# Side-chain swaps in an antibody Fv against an acyl carrier protein

The target was an acyl carrier protein from Alphaproteobacteria: MAIADVNDILFKLSGIAAEHFGVAGLQLRESTTAADVPGWDSIAHIQLMLRVEEEFGIRFKTVEIGGVQNVGELARRVMDHLRQ

The starting Fv, with heavy (HC) and light (LC) chains each numbered sequentially: VH: EVQLQESGPSLVKPSQTLSLTCSVTGDSVSRNLWSWIRKFPGNKLEYMGYINPVGDTGYHPSLKSRISITRDTSKNQHYLQLSSVTTEDTATYYCANYFPKYWGEGTLVTVSA VL: DIVLTQSPATLSVTPGDSVSLSCRASQSIELRLHWYQQKSHESPRLLIKYASLRDSGIPSRFSGSGSGTDFTLSINSVETEDFGMYFCQQGNSGPKTFGGGTKLEIK

Computed backbone of the complex, before any changes:
Amino acid sequence: MAIADVNDILFKLSGIAAEHFGVAGLQLRESTTAADVPGWDSIAHIQLMLRVEEEFGIRFKTVEIGGVQNVGELARRVMDHLRQ
Amino acid sequence: EVQLQESGPSLVKPSQTLSLTCSVTGDSVSRNLWSWIRKFPGNKLEYMGYINPVGDTGYHPSLKSRISITRDTSKNQHYLQLSSVTTEDTATYYCANYFPKYWGEGTLVTVSA
Amino acid sequence: DIVLTQSPATLSVTPGDSVSLSCRASQSIELRLHWYQQKSHESPRLLIKYASLRDSGIPSRFSGSGSGTDFTLSINSVETEDFGMYFCQQGNSGPKTFGGGTKLEIK
């Protein structure tokens, strides 16, 4: 994958989340939390994480699928997996 | 919008190599993961394998000795080769993305003497 | 390989009926279960991803539920265009695999 930095990952995550939550034009920032996005409950979160796995061709550890503090943490986890 | 189209021979003789081409429009072959799936008579689907953006592949274990998936990024195509075919390889062959969500139309390949 | 067992093999219904199709996995696949529809002479069409998420453009009469090993596709008020084959597919571990399918046919 030719994803170089956190901003490239945030851009792709925003598209994934917009489709996932049905929020047109959703733009995620590092500070964005689940509370900031309508419909981001625990089931939706697990499904989002699995969707991110497929979209980036990565596999999260089970403990990573649990909650994240914000989208910045999610983006860094994605980046770490892409660099392996 | 992503579109995929299979091409290649519809008839192959036993012991030969089946070779198919997938032409992709609406996405770059170099940026995503691409796969081949086949459907046998009797409606059984088999995910044959995939190729990722760096050219690494993952194959169904039962096919690993006979299958090769490759790509040509300049032509925006990826390819299936299946060697030493038998009549049991008769199937409709689909190219697709990794998930899969986007599928080609499928091409029937008959293996017959 | 993870084996997906679909039941029933054939389901005969009248348009307007509501139906449920079962898919059972040989081991836990969490939520990594997807549903496809395939009509004669067509490519498979993705319906439901990750157990319960409808793909874009899929009518709301289709819904999915389940986790772990037991999954259900529900069709509320079957329409004539819904008749055809339905497959489940897992992407959890090993090679991706499909179930054997359920045929939904007119009674």

All structures and effects on binding were predicted by computer, and none was measured.

Design 1. The complex bearing HC P53H, in CDR-H2, was likely no different in tightness from that of the parent sequence, the best design so far. Proline had rested against M1 at the target's N-terminus, whereas histidine only grazed it. That contact apparently counted for little, and the swap was not kept.

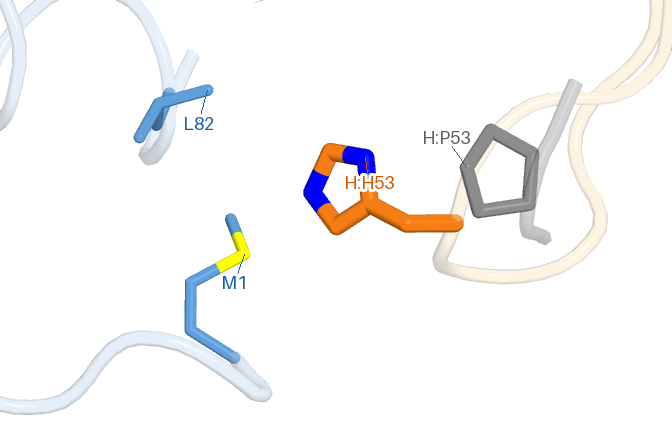
HC P53H near target M1 and L82, with the old side chain in gray, the new one in orange and target residues in blue. Each close-up shows one of several predicted models, with close polar atoms joined by dashes; the text counts only contacts that most of the models share.

Design 2. As far as binding the target went, HC L33N in CDR-H1 was predicted to be detrimental. Leucine had only brushed target M1, yet with asparagine the Fv could not be placed reliably. So faint a contact did not explain the loss, though leucine may have helped support the loop. The parent sequence stood.

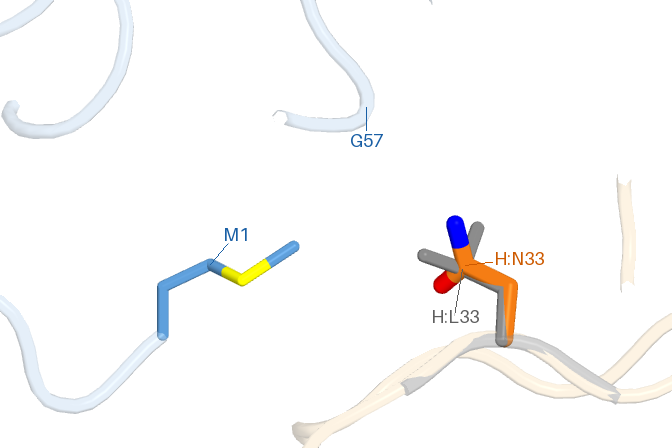
HC L33N, laid onto the parent's pose, with target M1 and G57.

Design 3. With HC R31Y, LC L31G and LC Y50F, the binder may well have bound far less avidly, and its position on the target became uncertain. HC R31 in CDR-H1 had made no steady contact, while LC L31 in CDR-L1 had lain against target I46. LC Y50 in CDR-L2 had covered target Q47, L50, R51 and E54, with a backbone hydrogen bond to Q47. Glycine removed a hydrophobic side chain and phenylalanine a hydroxyl, but the blame could not be apportioned. All three swaps were dropped.

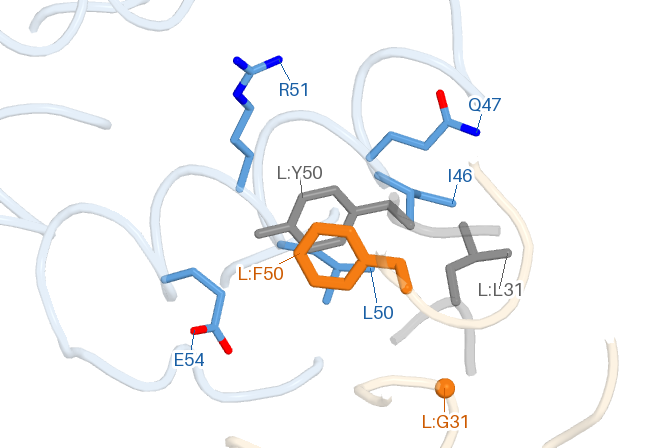
LC Y50F and LC L31G with target I46, Q47, L50, R51 and E54.

Design 4. The complex bearing LC N92H, in CDR-L3, was likely looser than the parent's. Asparagine had hydrogen-bonded to target R59 through both backbone and side chain, and histidine yielded no dependable binding mode. Its bulkier ring may have fitted poorly where the small amide had met the arginine. Asparagine stayed.

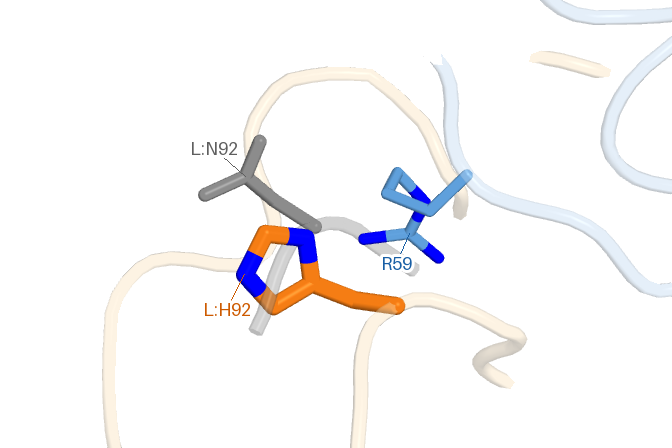
LC N92H beside target R59.

Design 5. Together, HC F99N, LC Y50K and LC K96R were predicted to be severely detrimental, and no convincing complex emerged. In the parent sequence all three positions had converged on target E54: HC F99 in CDR-H3 and LC Y50 pressed against it, and LC K96 in CDR-L3 formed a salt bridge. The swaps removed two aromatic rings and put a positive charge where tyrosine had lain on target R51. Either could have hurt, and none of the swaps was retained.

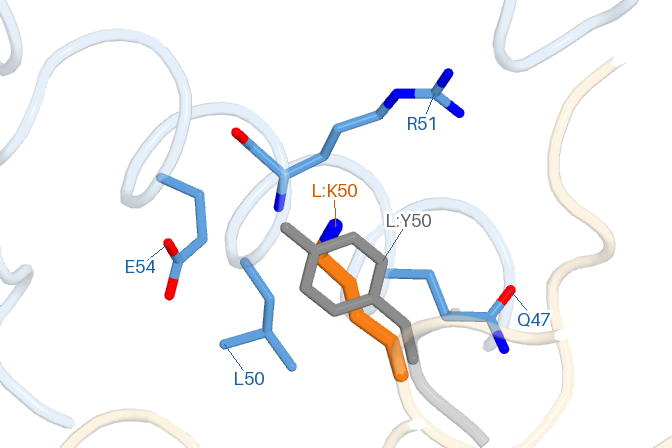
LC Y50K, laid onto the parent's pose, with target Q47, L50, R51 and E54.

Design 6. With HC Y98G in CDR-H3, the binder was expected to hold the target more avidly. Tyrosine had leaned on target E54, which glycine scarcely reached, and the Fv shifted its position. LC L31 left target I46, but HC S30 now lay against target M1 and hydrogen-bonded to its backbone, while HC R31 settled on target F11. The large ring had perhaps obstructed a better overall fit. This design became the parent sequence.

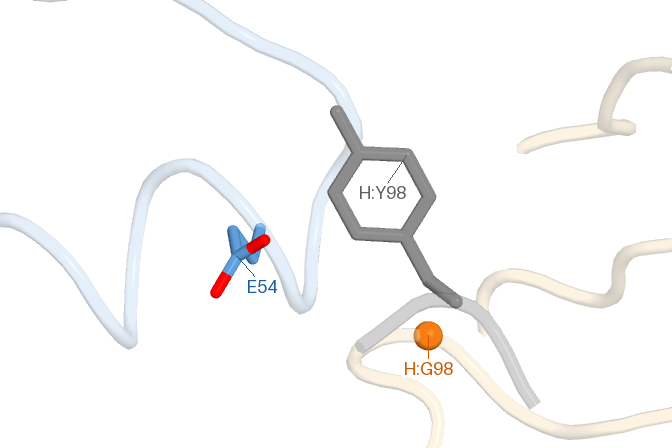
HC Y98G and target E54, with the old binder laid onto the new pose.

Design 7. The complex bearing HC N32Q, HC G98R and LC S93E was likely much looser than the parent's, and its geometry was left in doubt. HC N32 in CDR-H1 had hydrogen-bonded to target K12, and LC S93 in CDR-L3 had just skimmed target R59. Glutamine lengthened a working amide, and arginine refilled the space opened at HC 98. Both were plausible liabilities, although neither was isolated from the new glutamate. The set was discarded.

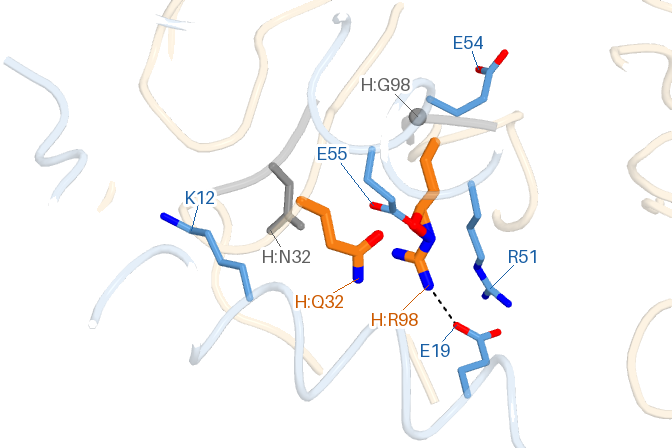
HC G98R and HC N32Q with target K12, E19, R51, E54 and E55.

Design 8. For binding, LC L53Y in CDR-L2 was computed to be strongly detrimental. Leucine had made only glancing contact with target H20 and Q47, and the tyrosine variant could not be positioned with confidence. A lightly touching side chain need not have room to grow, and the rigid ring may have crowded these helical residues. Leucine remained.

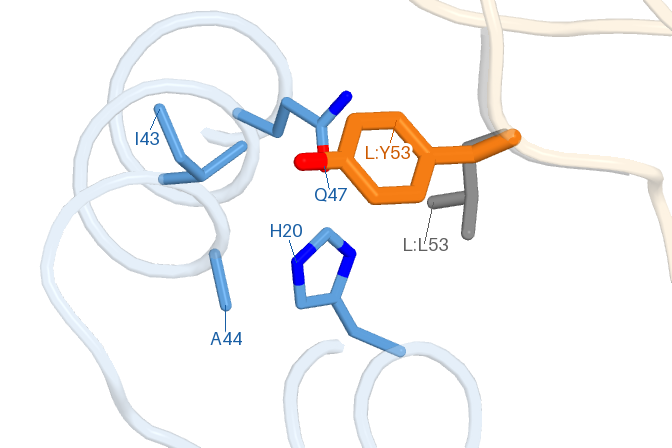
LC L53Y, laid onto the parent's pose, with target H20, I43, A44 and Q47.

Design 9. With LC N92Y, the binder may well have bound far less avidly. In the current parent, asparagine had held target R59 through a backbone hydrogen bond, and tyrosine gave no trustworthy arrangement. Tyrosine has the same backbone groups, so the fault presumably lay in its bulk, as with histidine in design 4. The swap was rejected.

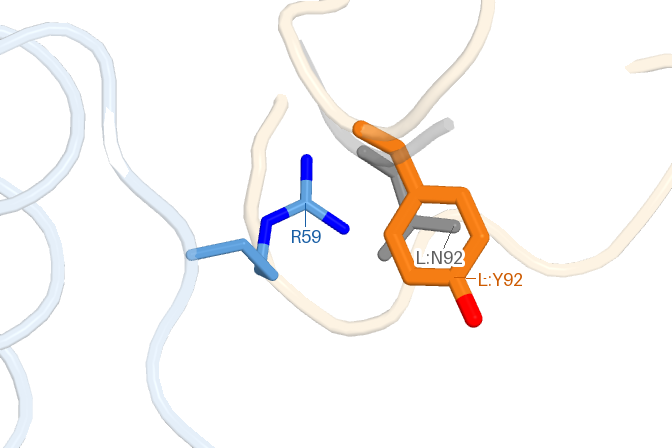
LC N92Y beside target R59.

Design 10. The complex bearing LC K96I was likely far looser than the parent's. Lysine had formed a salt bridge with target E54, whereas isoleucine could offer the carboxylate neither charge nor a hydrogen bond, and no well-defined complex was found. This single swap suggested that the ion pair was an anchor of the interface. Lysine was kept.

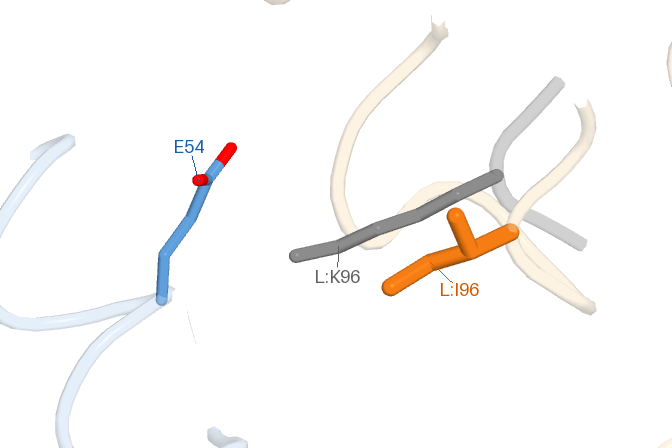
LC K96I facing target E54.

Design 11. As far as binding went, HC F99L was predicted to be detrimental. Since the shift in design 6, phenylalanine had packed against target R51, but leucine lost this contact and only brushed target E54. LC Y50 also gave up a hydrogen bond to E54, which a new one from LC N92 to target R59 apparently did not offset. Hydrophobicity alone seemed insufficient at HC 99, and the parent sequence stood.

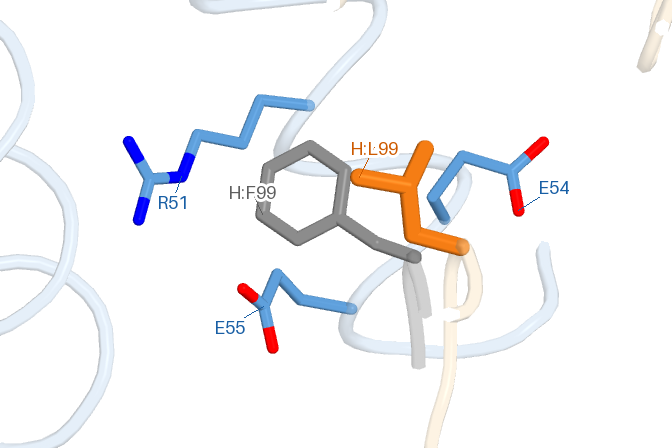
HC F99L with target R51, E54 and E55.

Design 12. With HC F99I, the binder was expected to bind far more avidly. Isoleucine, unlike leucine, preserved the packing on target R51. Its branch near the backbone may have fitted the arginine more snugly or steadied CDR-H3. The contacts did not account for so large a gain, since HC S30 and HC R31 actually stopped packing on target M1 and F11. This design became the parent sequence.

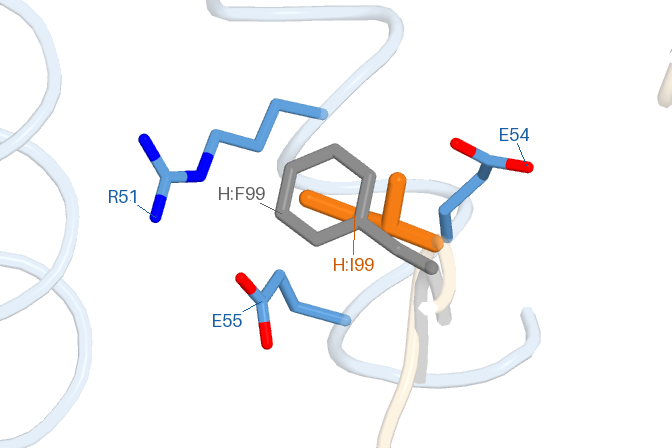
HC F99I with target R51, E54 and E55.

Design 13. The complex bearing HC I99P, LC L53T and LC N92A was likely much looser than the parent's. Proline abandoned target R51 and merely grazed E54 and E55. Threonine traded packing on target H20 for a hydrogen bond to Q47, while LC Y50 and LC S52 lost theirs to that glutamine. Alanine kept the backbone bond to target R59. Fresh packing by HC R31 on target F11 and LC R32 on R59 did not rescue the design. The loss at R51 echoed design 11, but no single swap could be blamed, and none was kept.

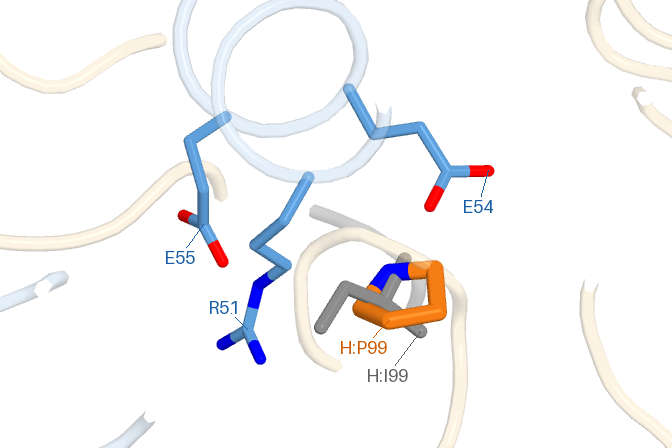
HC I99P with target R51, E54 and E55.

Design 14. For binding, HC N32I was computed to be detrimental. Asparagine's hydrogen bond to target K12 gave way to packing on target G15, I16 and E19, and the Fv moved. HC V54 reached target M1, but HC P53 left target F56, LC H34 lost its hydrogen bond to target E54, and LC N92 lost its backbone bond to target R59. The local hydrophobic gain seemed to have cost the fit elsewhere, so asparagine stayed.

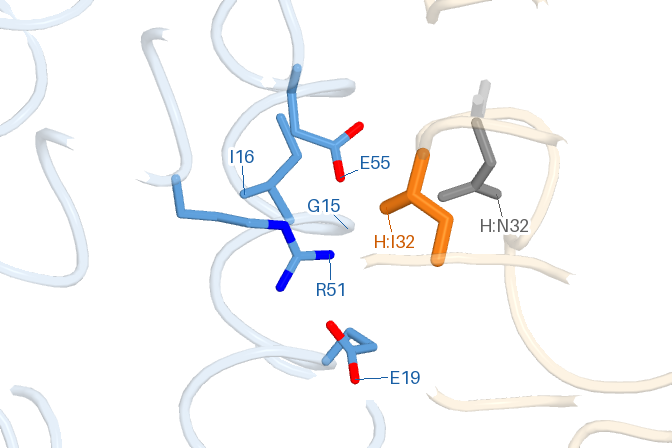
HC N32I with target G15, I16, E19, R51 and E55, the old binder laid onto the new pose.

Design 15. With HC I99N, HC Y102H and LC K49D, the binder may well have bound far less avidly. Aspartate at framework position LC 49 turned a like-charge encounter with target R51 into a salt bridge, and LC N92 gained a hydrogen bond to target R59. However, HC N99 lay against target E54 instead of R51, and LC H34 lost its bond to E54. HC 102 in CDR-H3 made no lasting contact in either form. The improved charge pairing may have been outweighed by the loss of isoleucine, although the effects were not separated. The parent was retained.

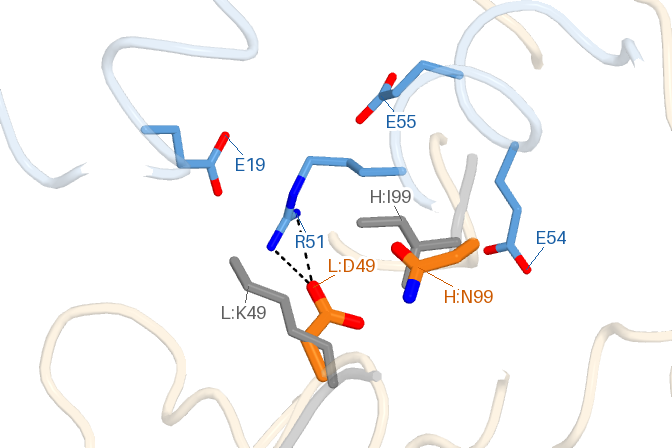
LC K49D and HC I99N with target E19, R51, E54 and E55.

Design 16. The complex bearing HC P53V, LC S52T and LC L53Q was likely tighter than the parent's. Valine kept proline's packing on target I3 and F56 and extended it to L82, while neighboring HC N52 gained a hydrogen bond to the backbone of target G57. Threonine preserved serine's bond to target Q47. Glutamine replaced leucine's packing on target H20 with hydrogen bonds to its backbone and side chain. Nonpolar and polar groups each seemed to have found suitable partners, but the credit could not be divided. All three swaps were carried forward.

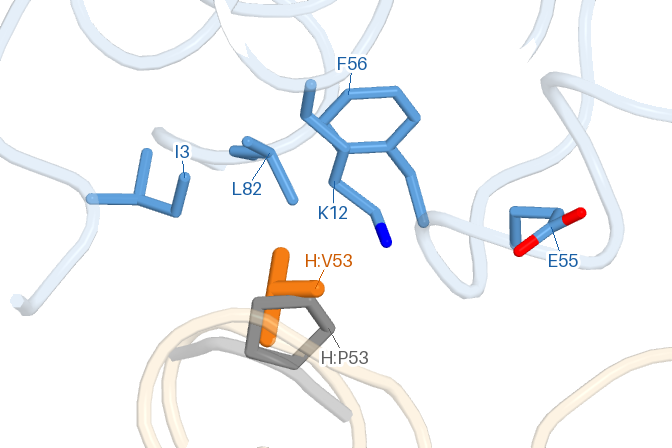
HC P53V with target I3, K12, E55, F56 and L82.

Design 16 was the best overall and was predicted to bind far better than the starting Fv, with a confidently modelled interface. It carried HC P53V, Y98G and F99I together with LC S52T and L53Q: VH: EVQLQESGPSLVKPSQTLSLTCSVTGDSVSRNLWSWIRKFPGNKLEYMGYINVVGDTGYHPSLKSRISITRDTSKNQHYLQLSSVTTEDTATYYCANGIPKYWGEGTLVTVSA VL: DIVLTQSPATLSVTPGDSVSLSCRASQSIELRLHWYQQKSHESPRLLIKYATQRDSGIPSRFSGSGSGTDFTLSINSVETEDFGMYFCQQGNSGPKTFGGGTKLEIK

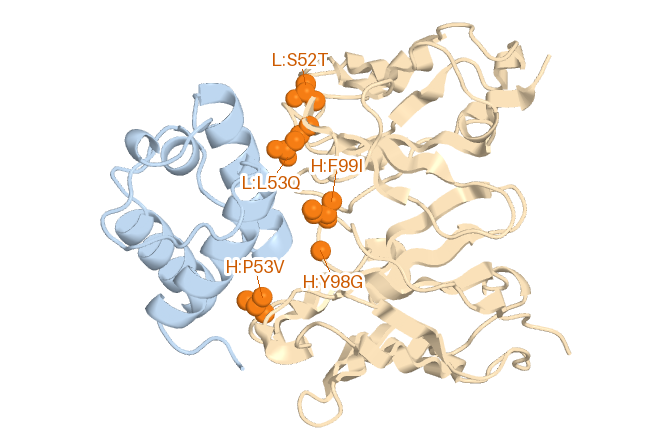
The final complex, with the target in pale blue, the binder in pale orange and side chains that differ from the start as orange spheres.

The predictions favored a binder centered on the target's helical stretch from Q47 to E54. Tyrosine at LC 50 covered this surface, and target E54 was held by lysine at LC 96 and by hydrogen bonds from LC H34 and LC Y50. LC R32 paired with target E53, and a small hydroxyl side chain at LC 52 met target Q47. In CDR-H3, glycine was preferred to tyrosine at HC 98, and isoleucine to phenylalanine or leucine at HC 99.

Around this center, the predictions favored asparagine at HC 32 for target K12 and at LC 92 for target R59, while HC K101 paired with target E19. Valine at HC 53, on the target's hydrophobic I3, F56 and L82, and glutamine at LC 53, on target H20, were supported only as part of a combined change. The swaps to avoid, by these predictions, were rings at LC 92, tyrosine at LC 53, asparagine at HC 33, and isoleucine in place of the polar partners at LC 96 and HC 32.